Remodelling a Nanobody Interface on an FAD-Binding FR-Type Domain

The surface that the binder covers is a mixed one. Its centre is a sheet of strands on which exposed leucines sit among several lysines. Along one side runs a loop with a glutamate, an alanine and a glycine, and along another lies a helix offering a glutamate, an isoleucine and a methionine. A binder must therefore cover greasy side chains while also answering charges of both signs. The target is an FAD-binding FR-type domain-containing protein from Bacteroidia, and the binder is a nanobody, a single antibody domain whose loops CDR1, CDR2 and CDR3 do most of the touching. Every structure and every verdict on binding below was computed, not measured at the bench. Residues are numbered sequentially along each chain as shown.

Target sequence: MATISKAKVLSIKEHGSEIREYTFLLEKNHYFEAGSFLQLTLEQKEEYTRWPDSRNFSIASAFSEAGTIKLVIEKVGVYTTRIFNELSVGSVCTVKYAFGDFLLPFFDKTAPVCCIAGGTGIAPILSFCEQLQREHQSNRLHVYYSFKNEAEQQGVEILKTMVPPSQLHLFCTRQALHNLPNRRMDWNDIQQSKLDLKQAHFYICGGESFTSYFRKNLNEVGAANIYTDEW
Starting nanobody: EVQLVESGGGLVQAGGSLRLSCAASGFTVSSAVTTWYRQAPGKEREWVAAIFPDGSTMYADSVKGRFTISRDNSKNTVYLQMNSLKPEDTAVYYCNVLIIESSGGVLDYWGQGTQVTVSS

A model of the two together, with the target as the first chain:
Amino acid sequence: MATISKAKVLSIKEHGSEIREYTFLLEKNHYFEAGSFLQLTLEQKEEYTRWPDSRNFSIASAFSEAGTIKLVIEKVGVYTTRIFNELSVGSVCTVKYAFGDFLLPFFDKTAPVCCIAGGTGIAPILSFCEQLQREHQSNRLHVYYSFKNEAEQQGVEILKTMVPPSQLHLFCTRQALHNLPNRRMDWNDIQQSKLDLKQAHFYICGGESFTSYFRKNLNEVGAANIYTDEW
Amino acid sequence: EVQLVESGGGLVQAGGSLRLSCAASGFTVSSAVTTWYRQAPGKEREWVAAIFPDGSTMYADSVKGRFTISRDNSKNTVYLQMNSLKPEDTAVYYCNVLIIESSGGVLDYWGQGTQVTVSS
Repeated sequence: MATISKAKVLSIKEHGSEIREYTFLLEKNHYFEAGSFLQLTLEQKEEYTRWPDSRNFSIASAFSEAGTIKLVIEKVGVYTTRIFNELSVGSVCTVKYAFGDFLLPFFDKTAPVCCIAGGTGIAPILSFCEQLQREHQSNRLHVYYSFKNEAEQQGVEILKTMVPPSQLHLFCTRQALHNLPNRRMDWNDIQQSKLDLKQAHFYICGGESFTSYFRKNLNEVGAANIYTDEW
Repeated sequence: EVQLVESGGGLVQAGGSLRLSCAASGFTVSSAVTTWYRQAPGKEREWVAAIFPDGSTMYADSVKGRFTISRDNSKNTVYLQMNSLKPEDTAVYYCNVLIIESSGGVLDYWGQGTQVTVSS
């Protein structure tokens, strides 16, 4: 059952002009599974008998007893522009959570978890990483993350603390950065992992073309466990 | 080193008042978010009230009009004034502090709790 909670902005970290990382304090802190998403509304009401206009965002953090969550929000239209303009530190909005089935495998606690993320699609992957780190299972994580430029990368510093270095693969498509490929990530990059296709769980999150490309290739080679989330 | 010491709990008759204190050291309370939580036996921990660096406050609906959260910067202490107490307010009350780092990270600290018992 979804929870409706006020959410107060505690901090905002900018990643260029188009992407922001918001940290919120929730009034009502209820457990959620890593990979879940919420619905955010800017409309303030005393009762939410009818849920107002809202936007969906993956929760970019794992459940915390402290009642905080992080969201990665890209300005892509009128409502997200309203979010950027109306939510400053100290602002209050309302969220309804938790939703989605882009979740870590409940019955498999040992197989590799291979995450393939583009842009803000890294958000649910950050949640996975935090959850697995708390469970002392970071060695399961393989992360392939593609971003446009240095300013728009999200959570790379955190990923480096949570993902084994040999299992973290970063790609910067529109800027040459020291020691990173300056190209689009492709299927050959994933194939080099040599993961067991029957055992590994593949999580793909990004735009439609990005997601379709990797899902198609994984299907063609017979990967057993493929999960996708489009933004 | 961050330390939080709660005090002011006790036994009180319904309709009475208590003032809880959360004395902090190792950081400045005016730069942090302080939240009071409570937990009754067999129940989930419940958010009660929060005070933010800018001095703004938020309250759970169950305590609005009866409880007041406040801050004394000279004593580095946050208070919860609880008036018109009801048996339903019986719980262990915890002080939680969130410190927002310049990186955007959040550090959290919890006190040990103080018992509040409201007899009918």

In the starting model, Phe52 of CDR2 lay against target residues Lys8, Leu10 and Leu25. Nearby, Ser56 hydrogen-bonded to target Lys8, and Met58 covered target Lys6 and Lys8. From CDR3, Ile100 met target Leu10 and Asp108 rested on target Ala66. The framework residue Trp47 sat on target Glu27, while Lys64 lay uncomfortably near target Lys6, a like charge. Each variant below was built on the running best at that point.

1. The first variant combined Phe52 to Tyr in CDR2 with Ser103 to Tyr in CDR3. It is a much poorer predicted binder than the starting design, which remained the running best. Phe52 had covered target Lys8, Leu10 and Leu25, whereas Ser103 had only grazed target Lys13. With both tyrosines in place, the model no longer settled on a reliable docked arrangement, so there are no new contacts to read. One possible reason is that tyrosine's hydroxyl suits the greasy leucines less well than plain phenylalanine, but the pair was not separated.

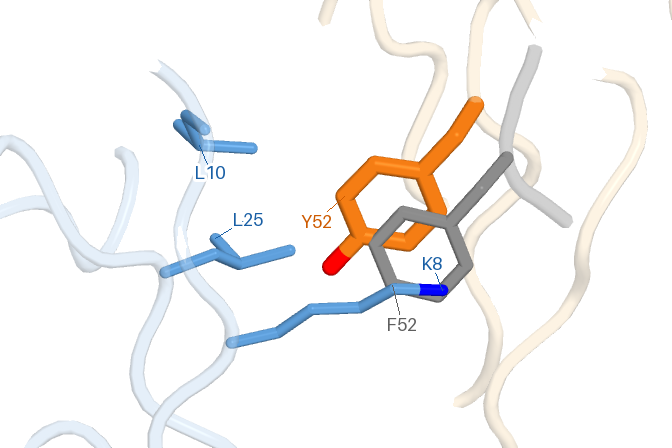
Close-up of Phe52 to Tyr near target residues Lys8, Leu10 and Leu25, with the old side chain in gray, the new one in orange and the target's residues in blue. The close-ups each come from a single predicted structure, whose polar contacts are dashed; only those that persist from model to model count as bonds in the text.

2. Three substitutions came next: Ser56 to Trp and Met58 to Gln in CDR2, and Asp108 to Tyr in CDR3. Together they are predicted to be severely damaging, and the running best did not change. Ser56 had supplied a hydrogen bond to target Lys8, Met58 had covered target Lys6 and Lys8, and Asp108 had rested on target Ala66. None of these contacts could be traced afterwards, because the docking became uncertain. Tryptophan is far bulkier than serine and may not have fitted there, though the other two changes could equally be to blame.

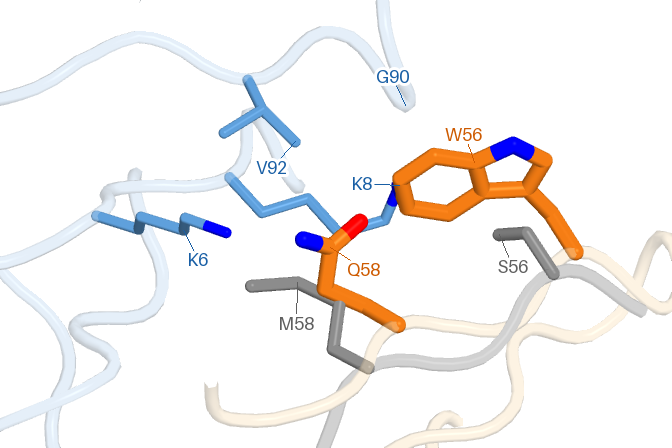
Close-up of Met58 to Gln and Ser56 to Trp near target residues Lys6, Lys8, Gly90 and Val92.

3. This variant carried two CDR3 substitutions, Asn96 to Ile and Gly105 to Leu. It scores far above the starting design and became the running best. Neither original residue had held a steady contact with the target. The new Ile96 grazed target Ala66, and Leu105 lightly touched target Lys70, Glu130, Ile158 and Met162. The larger change was a shift of the whole pose: Arg45 formed a salt bridge with target Glu65, Asp61 formed another with target Lys6, and the backbone of Ser102 hydrogen-bonded to target Lys13. Phe52 lost target Leu25, and Ser56 lost its bond to target Lys8, but Lys64 also moved away from target Lys6. The added greasy surface probably favored the new pose, with the share of each substitution unknown.

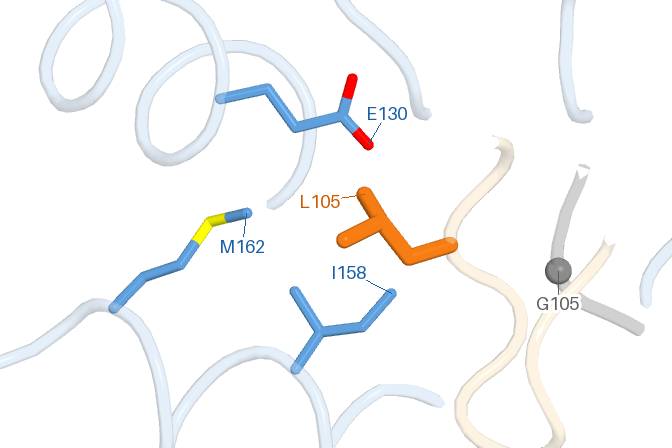
Close-up of Gly105 to Leu near target residues Glu130, Ile158 and Met162.

4. Ser103 to Thr and Gly104 to Asn, neighbors in CDR3, were tried together. The variant is a poorer predicted binder, and the running best stood. In the shifted pose, the backbone of Ser103 had hydrogen-bonded to target Lys13 and Glu157, and its side chain lay on Glu157. Thr103 kept only the contact with Glu157. Asn104 preserved the backbone hydrogen bond to target Lys70 that Gly104 had made, and added contact with target Lys13. The lost backbone bonds at 103 may have outweighed that gain.

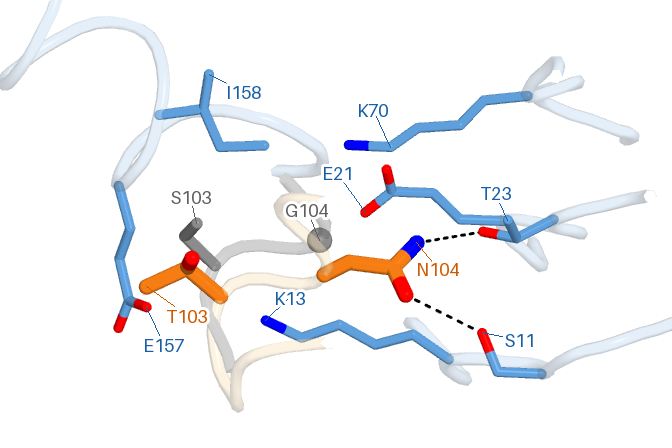
Close-up of Gly104 to Asn and Ser103 to Thr near target residues Ser11, Lys13, Glu21, Thr23, Lys70, Glu157 and Ile158.

5. Here Thr35 to Ala in CDR1, Phe52 to Tyr in CDR2 and Ser103 to Glu in CDR3 were combined. A large predicted loss followed, and nothing was carried forward. Ala35 gave up a slight touch on target Leu25. Tyr52 actually gained contacts, with a hydrogen bond to the backbone of target Val9 and packing on target Leu10 and Val89. Glu103, however, lost the backbone bonds to target Lys13 and Glu157 while still lying against Glu157. Setting one negative charge beside another is a likely part of the cost.

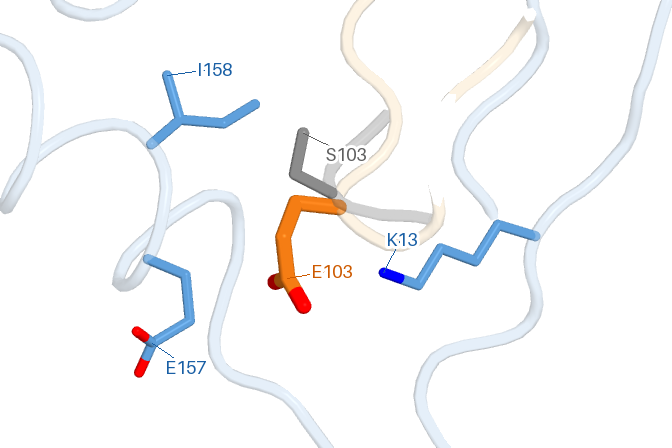
Close-up of Ser103 to Glu near target residues Lys13, Glu157 and Ile158.

6. Two CDR3 positions changed in this variant, Leu98 to Asp and Asp108 to Leu. The pair is predicted to weaken binding greatly, so the running best was kept. Leu98 had packed against target Thr68, and Asp108 against target Ala66. After the exchange, no dependable pose emerged. A charged aspartate is a poor substitute for a greasy leucine in a packed spot, which may explain part of the result, but the two changes cannot be told apart.

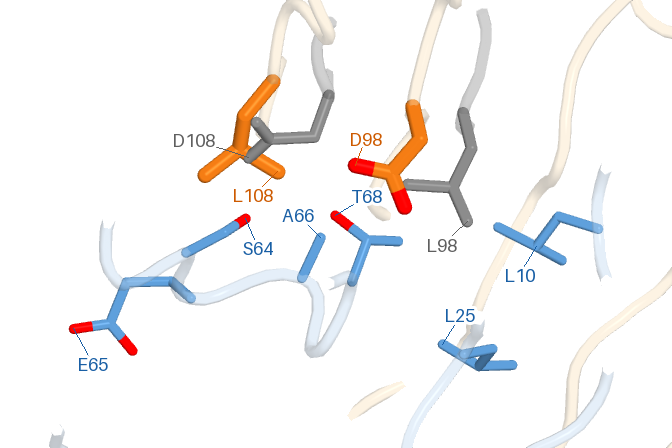
Close-up of Leu98 to Asp and Asp108 to Leu near target residues Leu10, Leu25, Ser64, Glu65, Ala66 and Thr68.

7. Met58 to Asn in CDR2 was paired with Ser103 to Asn in CDR3. This variant scores below the running best, which was retained. Met58 had covered target Lys8 and Gly90; Asn58 stayed on Lys8 and gained a hydrogen bond to it, but left Gly90. Asn103 still rested on target Glu157 without the backbone bonds to target Lys13 and Glu157. The new polar bond at 58 seemingly did not repay the contacts lost.

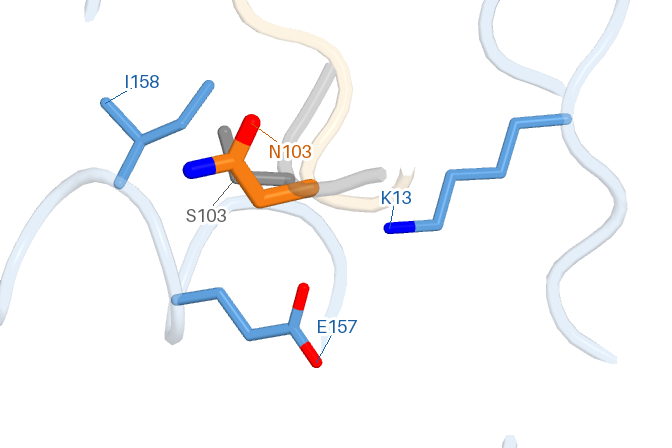
Close-up of Ser103 to Asn near target residues Lys13, Glu157 and Ile158.

8. Three CDR3 substitutions were made at once: Glu101 to Thr, Leu105 to Tyr and Asp108 to Ser. The result is a predicted loss, and the running best was unchanged. Position 101 had no steady contact before or after. Tyr105 looked productive, with a hydrogen bond to target Thr161 and packing on Thr161 and Met162, and Met58 picked up target Val92. Against this, Ser108 merely brushed target Ala66, where Asp108 had packed, and Ser103 lost its backbone bond to target Lys13. The contacts alone do not settle which change mattered most.

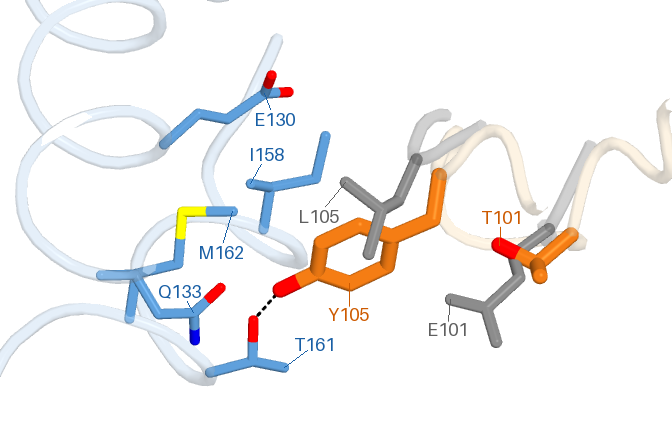
Close-up of Leu105 to Tyr and Glu101 to Thr near target residues Glu130, Gln133, Ile158, Thr161 and Met162.

9. Ile96 to Lys was combined with Ser103 to Asn, both in CDR3. The variant is a far poorer predicted binder, and it was set aside. Lys96 reached a hydrogen bond to the backbone of target Ala66, which Ile96 had only grazed. Yet Tyr37 lost its own bond to that backbone, Arg45 lost its salt bridge with target Glu65, and Trp110 came off Ala66. Asn103 was left with light touches on target Lys13, Glu157 and Ile158. A plausible reading is that a charged lysine disturbed a neighborhood that had suited a greasy residue.

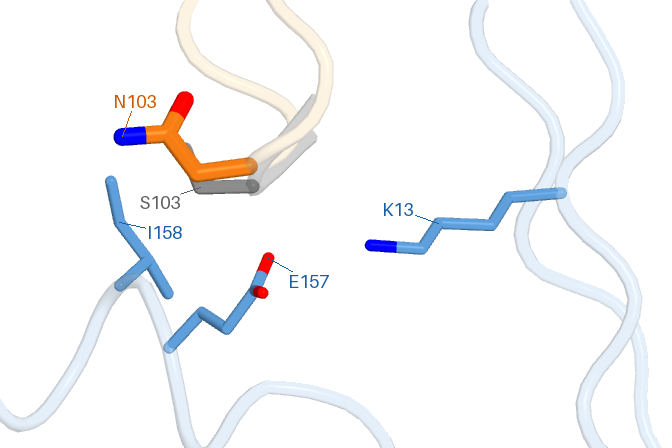
Close-up of Ser103 to Asn near target residues Lys13, Glu157 and Ile158.

10. The next variant held Ser102 to Arg and Asp108 to Gly in CDR3. It is predicted to bind less well than the running best, which stayed in place. Arg102 kept the backbone hydrogen bond to target Lys13 but showed no steady new contact from its long side chain. Gly108 lost the contact with target Ala66 altogether, as expected of a residue with no side chain to offer. That loss may account for some of the decline.

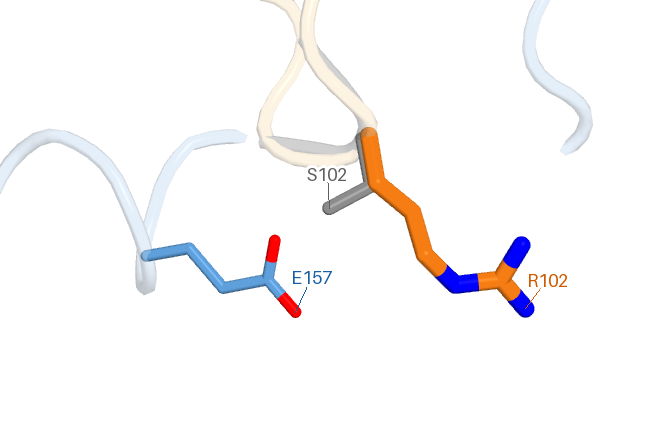
Close-up of Ser102 to Arg near target residue Glu157.

11. Phe52 to Asn in CDR2 and Asp108 to Tyr in CDR3 were tested together. They are predicted to be damaging as a pair, and the running best held. Phe52 had packed on target Leu10; Asn52, smaller and polar, only skimmed target Val89, a likely weakness on this greasy patch. Tyr108 covered both target Glu65 and Ala66. Elsewhere, Ser103 lost its backbone bond to target Lys13, Val106 lost target Thr68 and Trp110 lost target Ala66.

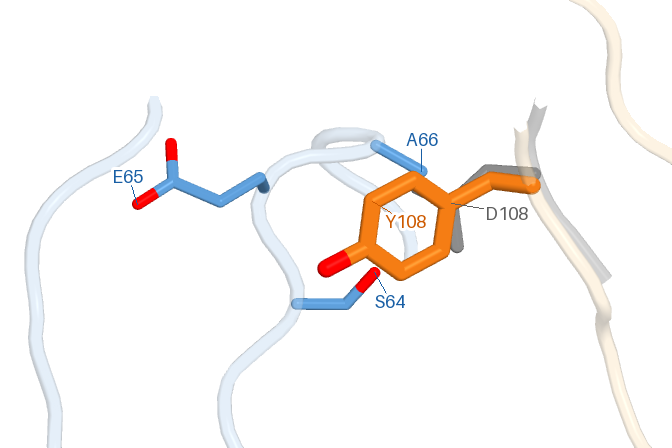
Close-up of Asp108 to Tyr near target residues Ser64, Glu65 and Ala66.

12. A single substitution, Val33 to Thr in CDR1, made up this variant. It is a better predicted binder and became the running best. Val33 had just touched target Leu10, while Thr33 packed on it. Around it, Thr35 and Phe52 both came to rest on target Leu25, and Ser56 recovered its hydrogen bond to target Lys8. The salt bridge between Asp61 and target Lys6 was lost. Because threonine and valine are similar in size, the gain probably owes much to these neighboring contacts.

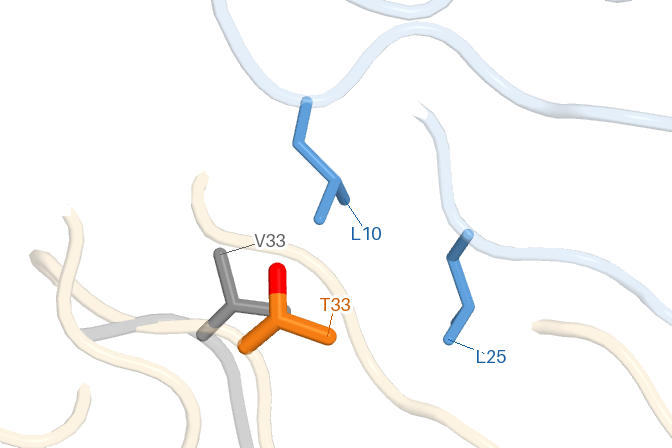
Close-up of Val33 to Thr near target residues Leu10 and Leu25.

13. Leu98 to Arg in CDR3 was tried alone. It is predicted to be severely damaging, and the running best remained. Leu98 had packed on target Thr68; with arginine there, the model found no trustworthy docking. The likeliest reason is that a long, charged side chain does not suit a spot filled by a compact greasy one. With no other change present, the predicted loss belongs to this substitution.

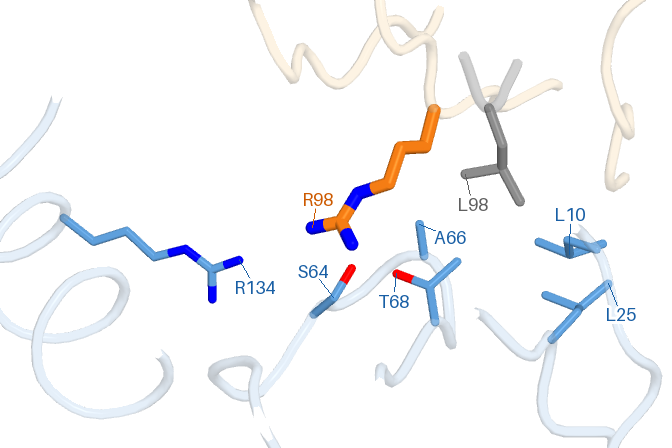
Close-up of Leu98 to Arg, laid onto the earlier design's pose, near target residues Leu10, Leu25, Ser64, Ala66, Thr68 and Arg134.

14. This variant joined Phe52 to Val and Pro53 to Ser in CDR2 with Gly104 to Asn in CDR3. The set is predicted to strengthen binding, and it became the running best. Val52 kept target Lys8 and Leu10 but gave up Leu25, and Ser53 brushed Leu10. Asn104 packed on target Lys13 and Glu21, hydrogen-bonded to Glu21 and retained the backbone bond to target Lys70. Asp54 also gained target Val89, and the backbone of Thr57 bonded to target Lys8, while Ser103 lost its backbone bond to target Lys13. Asparagine's polar side chain suits a charged partner such as Glu21, which may have helped, but the three effects were not isolated.

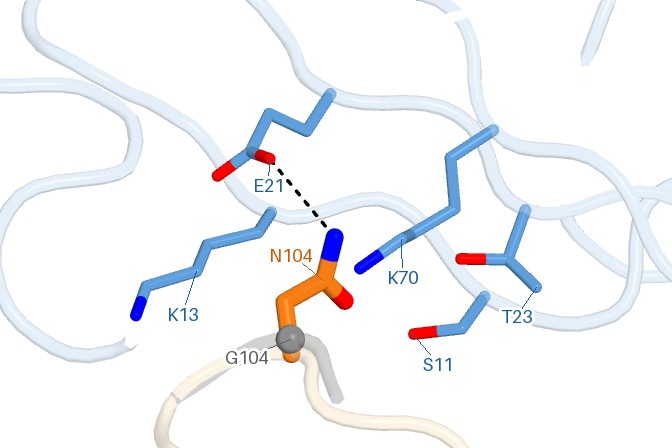
Close-up of Gly104 to Asn near target residues Ser11, Lys13, Glu21, Thr23 and Lys70.

15. Ser56 to Thr in CDR2 was joined by Ser103 to Ile and Asp108 to Asn in CDR3. The variant scores far below the running best, which was kept. Ser56 had hydrogen-bonded to target Lys8, Ser103 had rested on target Glu157 and Asp108 on target Ala66. No convincing pose remained after the changes. A greasy isoleucine is an unpromising partner for the charged Glu157, though the blame cannot be assigned among the three.

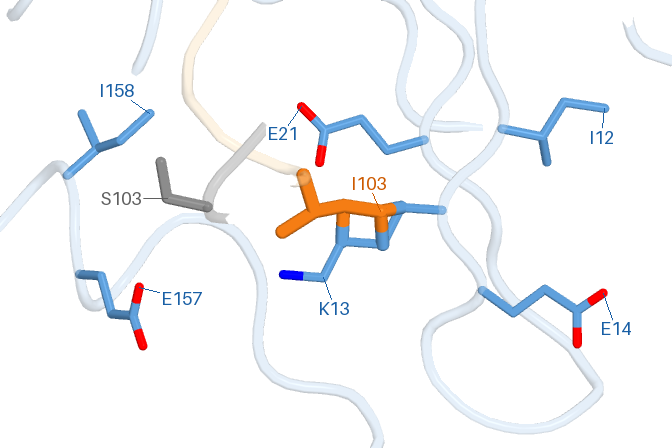
Close-up of Ser103 to Ile near target residues Ile12, Lys13, Glu14, Glu21, Glu157 and Ile158.

16. The last variant made one substitution in CDR2, Val52 to Phe, restoring the starting residue in the newer background. It is a much poorer predicted binder, so the running best stood. Phe52 kept target Lys8 and Leu10 and regained Leu25, yet Asp54 lost target Val89 and the backbone of Thr57 lost its bond to target Lys8. The larger ring may have crowded its neighbors in the loop, since more contact at 52 came with less around it.

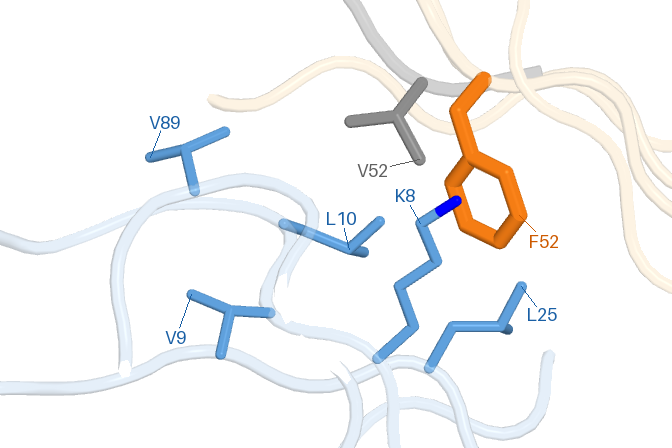
Close-up of Val52 to Phe near target residues Lys8, Val9, Leu10, Leu25 and Val89.

The overall best is therefore the variant of the fourteenth paragraph, a far better predicted binder than the starting design. It differs from the start by Val33 to Thr, Phe52 to Val, Pro53 to Ser, Asn96 to Ile, Gly104 to Asn and Gly105 to Leu.

Final nanobody: EVQLVESGGGLVQAGGSLRLSCAASGFTVSSATTTWYRQAPGKEREWVAAIVSDGSTMYADSVKGRFTISRDNSKNTVYLQMNSLKPEDTAVYYCIVLIIESSNLVLDYWGQGTQVTVSS

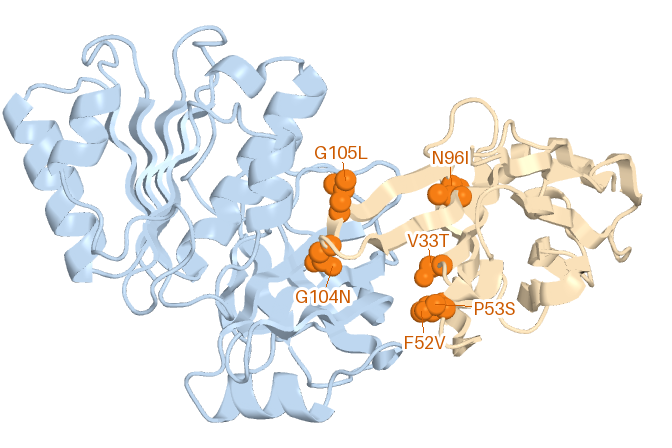
The whole final complex, with the target in pale blue, the binder in pale orange and the side chains that differ from the start as orange spheres.

What does this target want from a binder? On the leucine and lysine strands, the predictions favor compact side chains: threonine at 33, and valine at 52, where a return to phenylalanine was clearly unfavorable in the final background. Serine at 56 is worth keeping for its hydrogen bond to target Lys8, and methionine at 58 for its cover of the same lysine; their replacements fared worse, though always in combinations.

In CDR3, position 98 calls for a greasy residue against target Thr68. Arginine alone was heavily penalized, and aspartate fell in a pair. Isoleucine at 96 and leucine at 105 are favored as a pair, while lysine at 96 and tyrosine at 105 appeared only in weaker variants. Asparagine at 104 can answer target Glu21 and Lys13, but it featured in one poorer variant and one better one, so its own value is unproven. Serine at 103 and aspartate at 108 are best left alone on present evidence: every variant that replaced either scored lower, although neither was ever tested singly. At the edge, Arg45 pairs well with target Glu65, whereas Asp61 now lies near target Glu27, a like charge that remains a possible weak point.

Above all, the predictions advise against charge in the greasy spot at 98, against a negative charge facing target Glu157, and against judging a substitution by its own new contacts when its neighbors may lose theirs.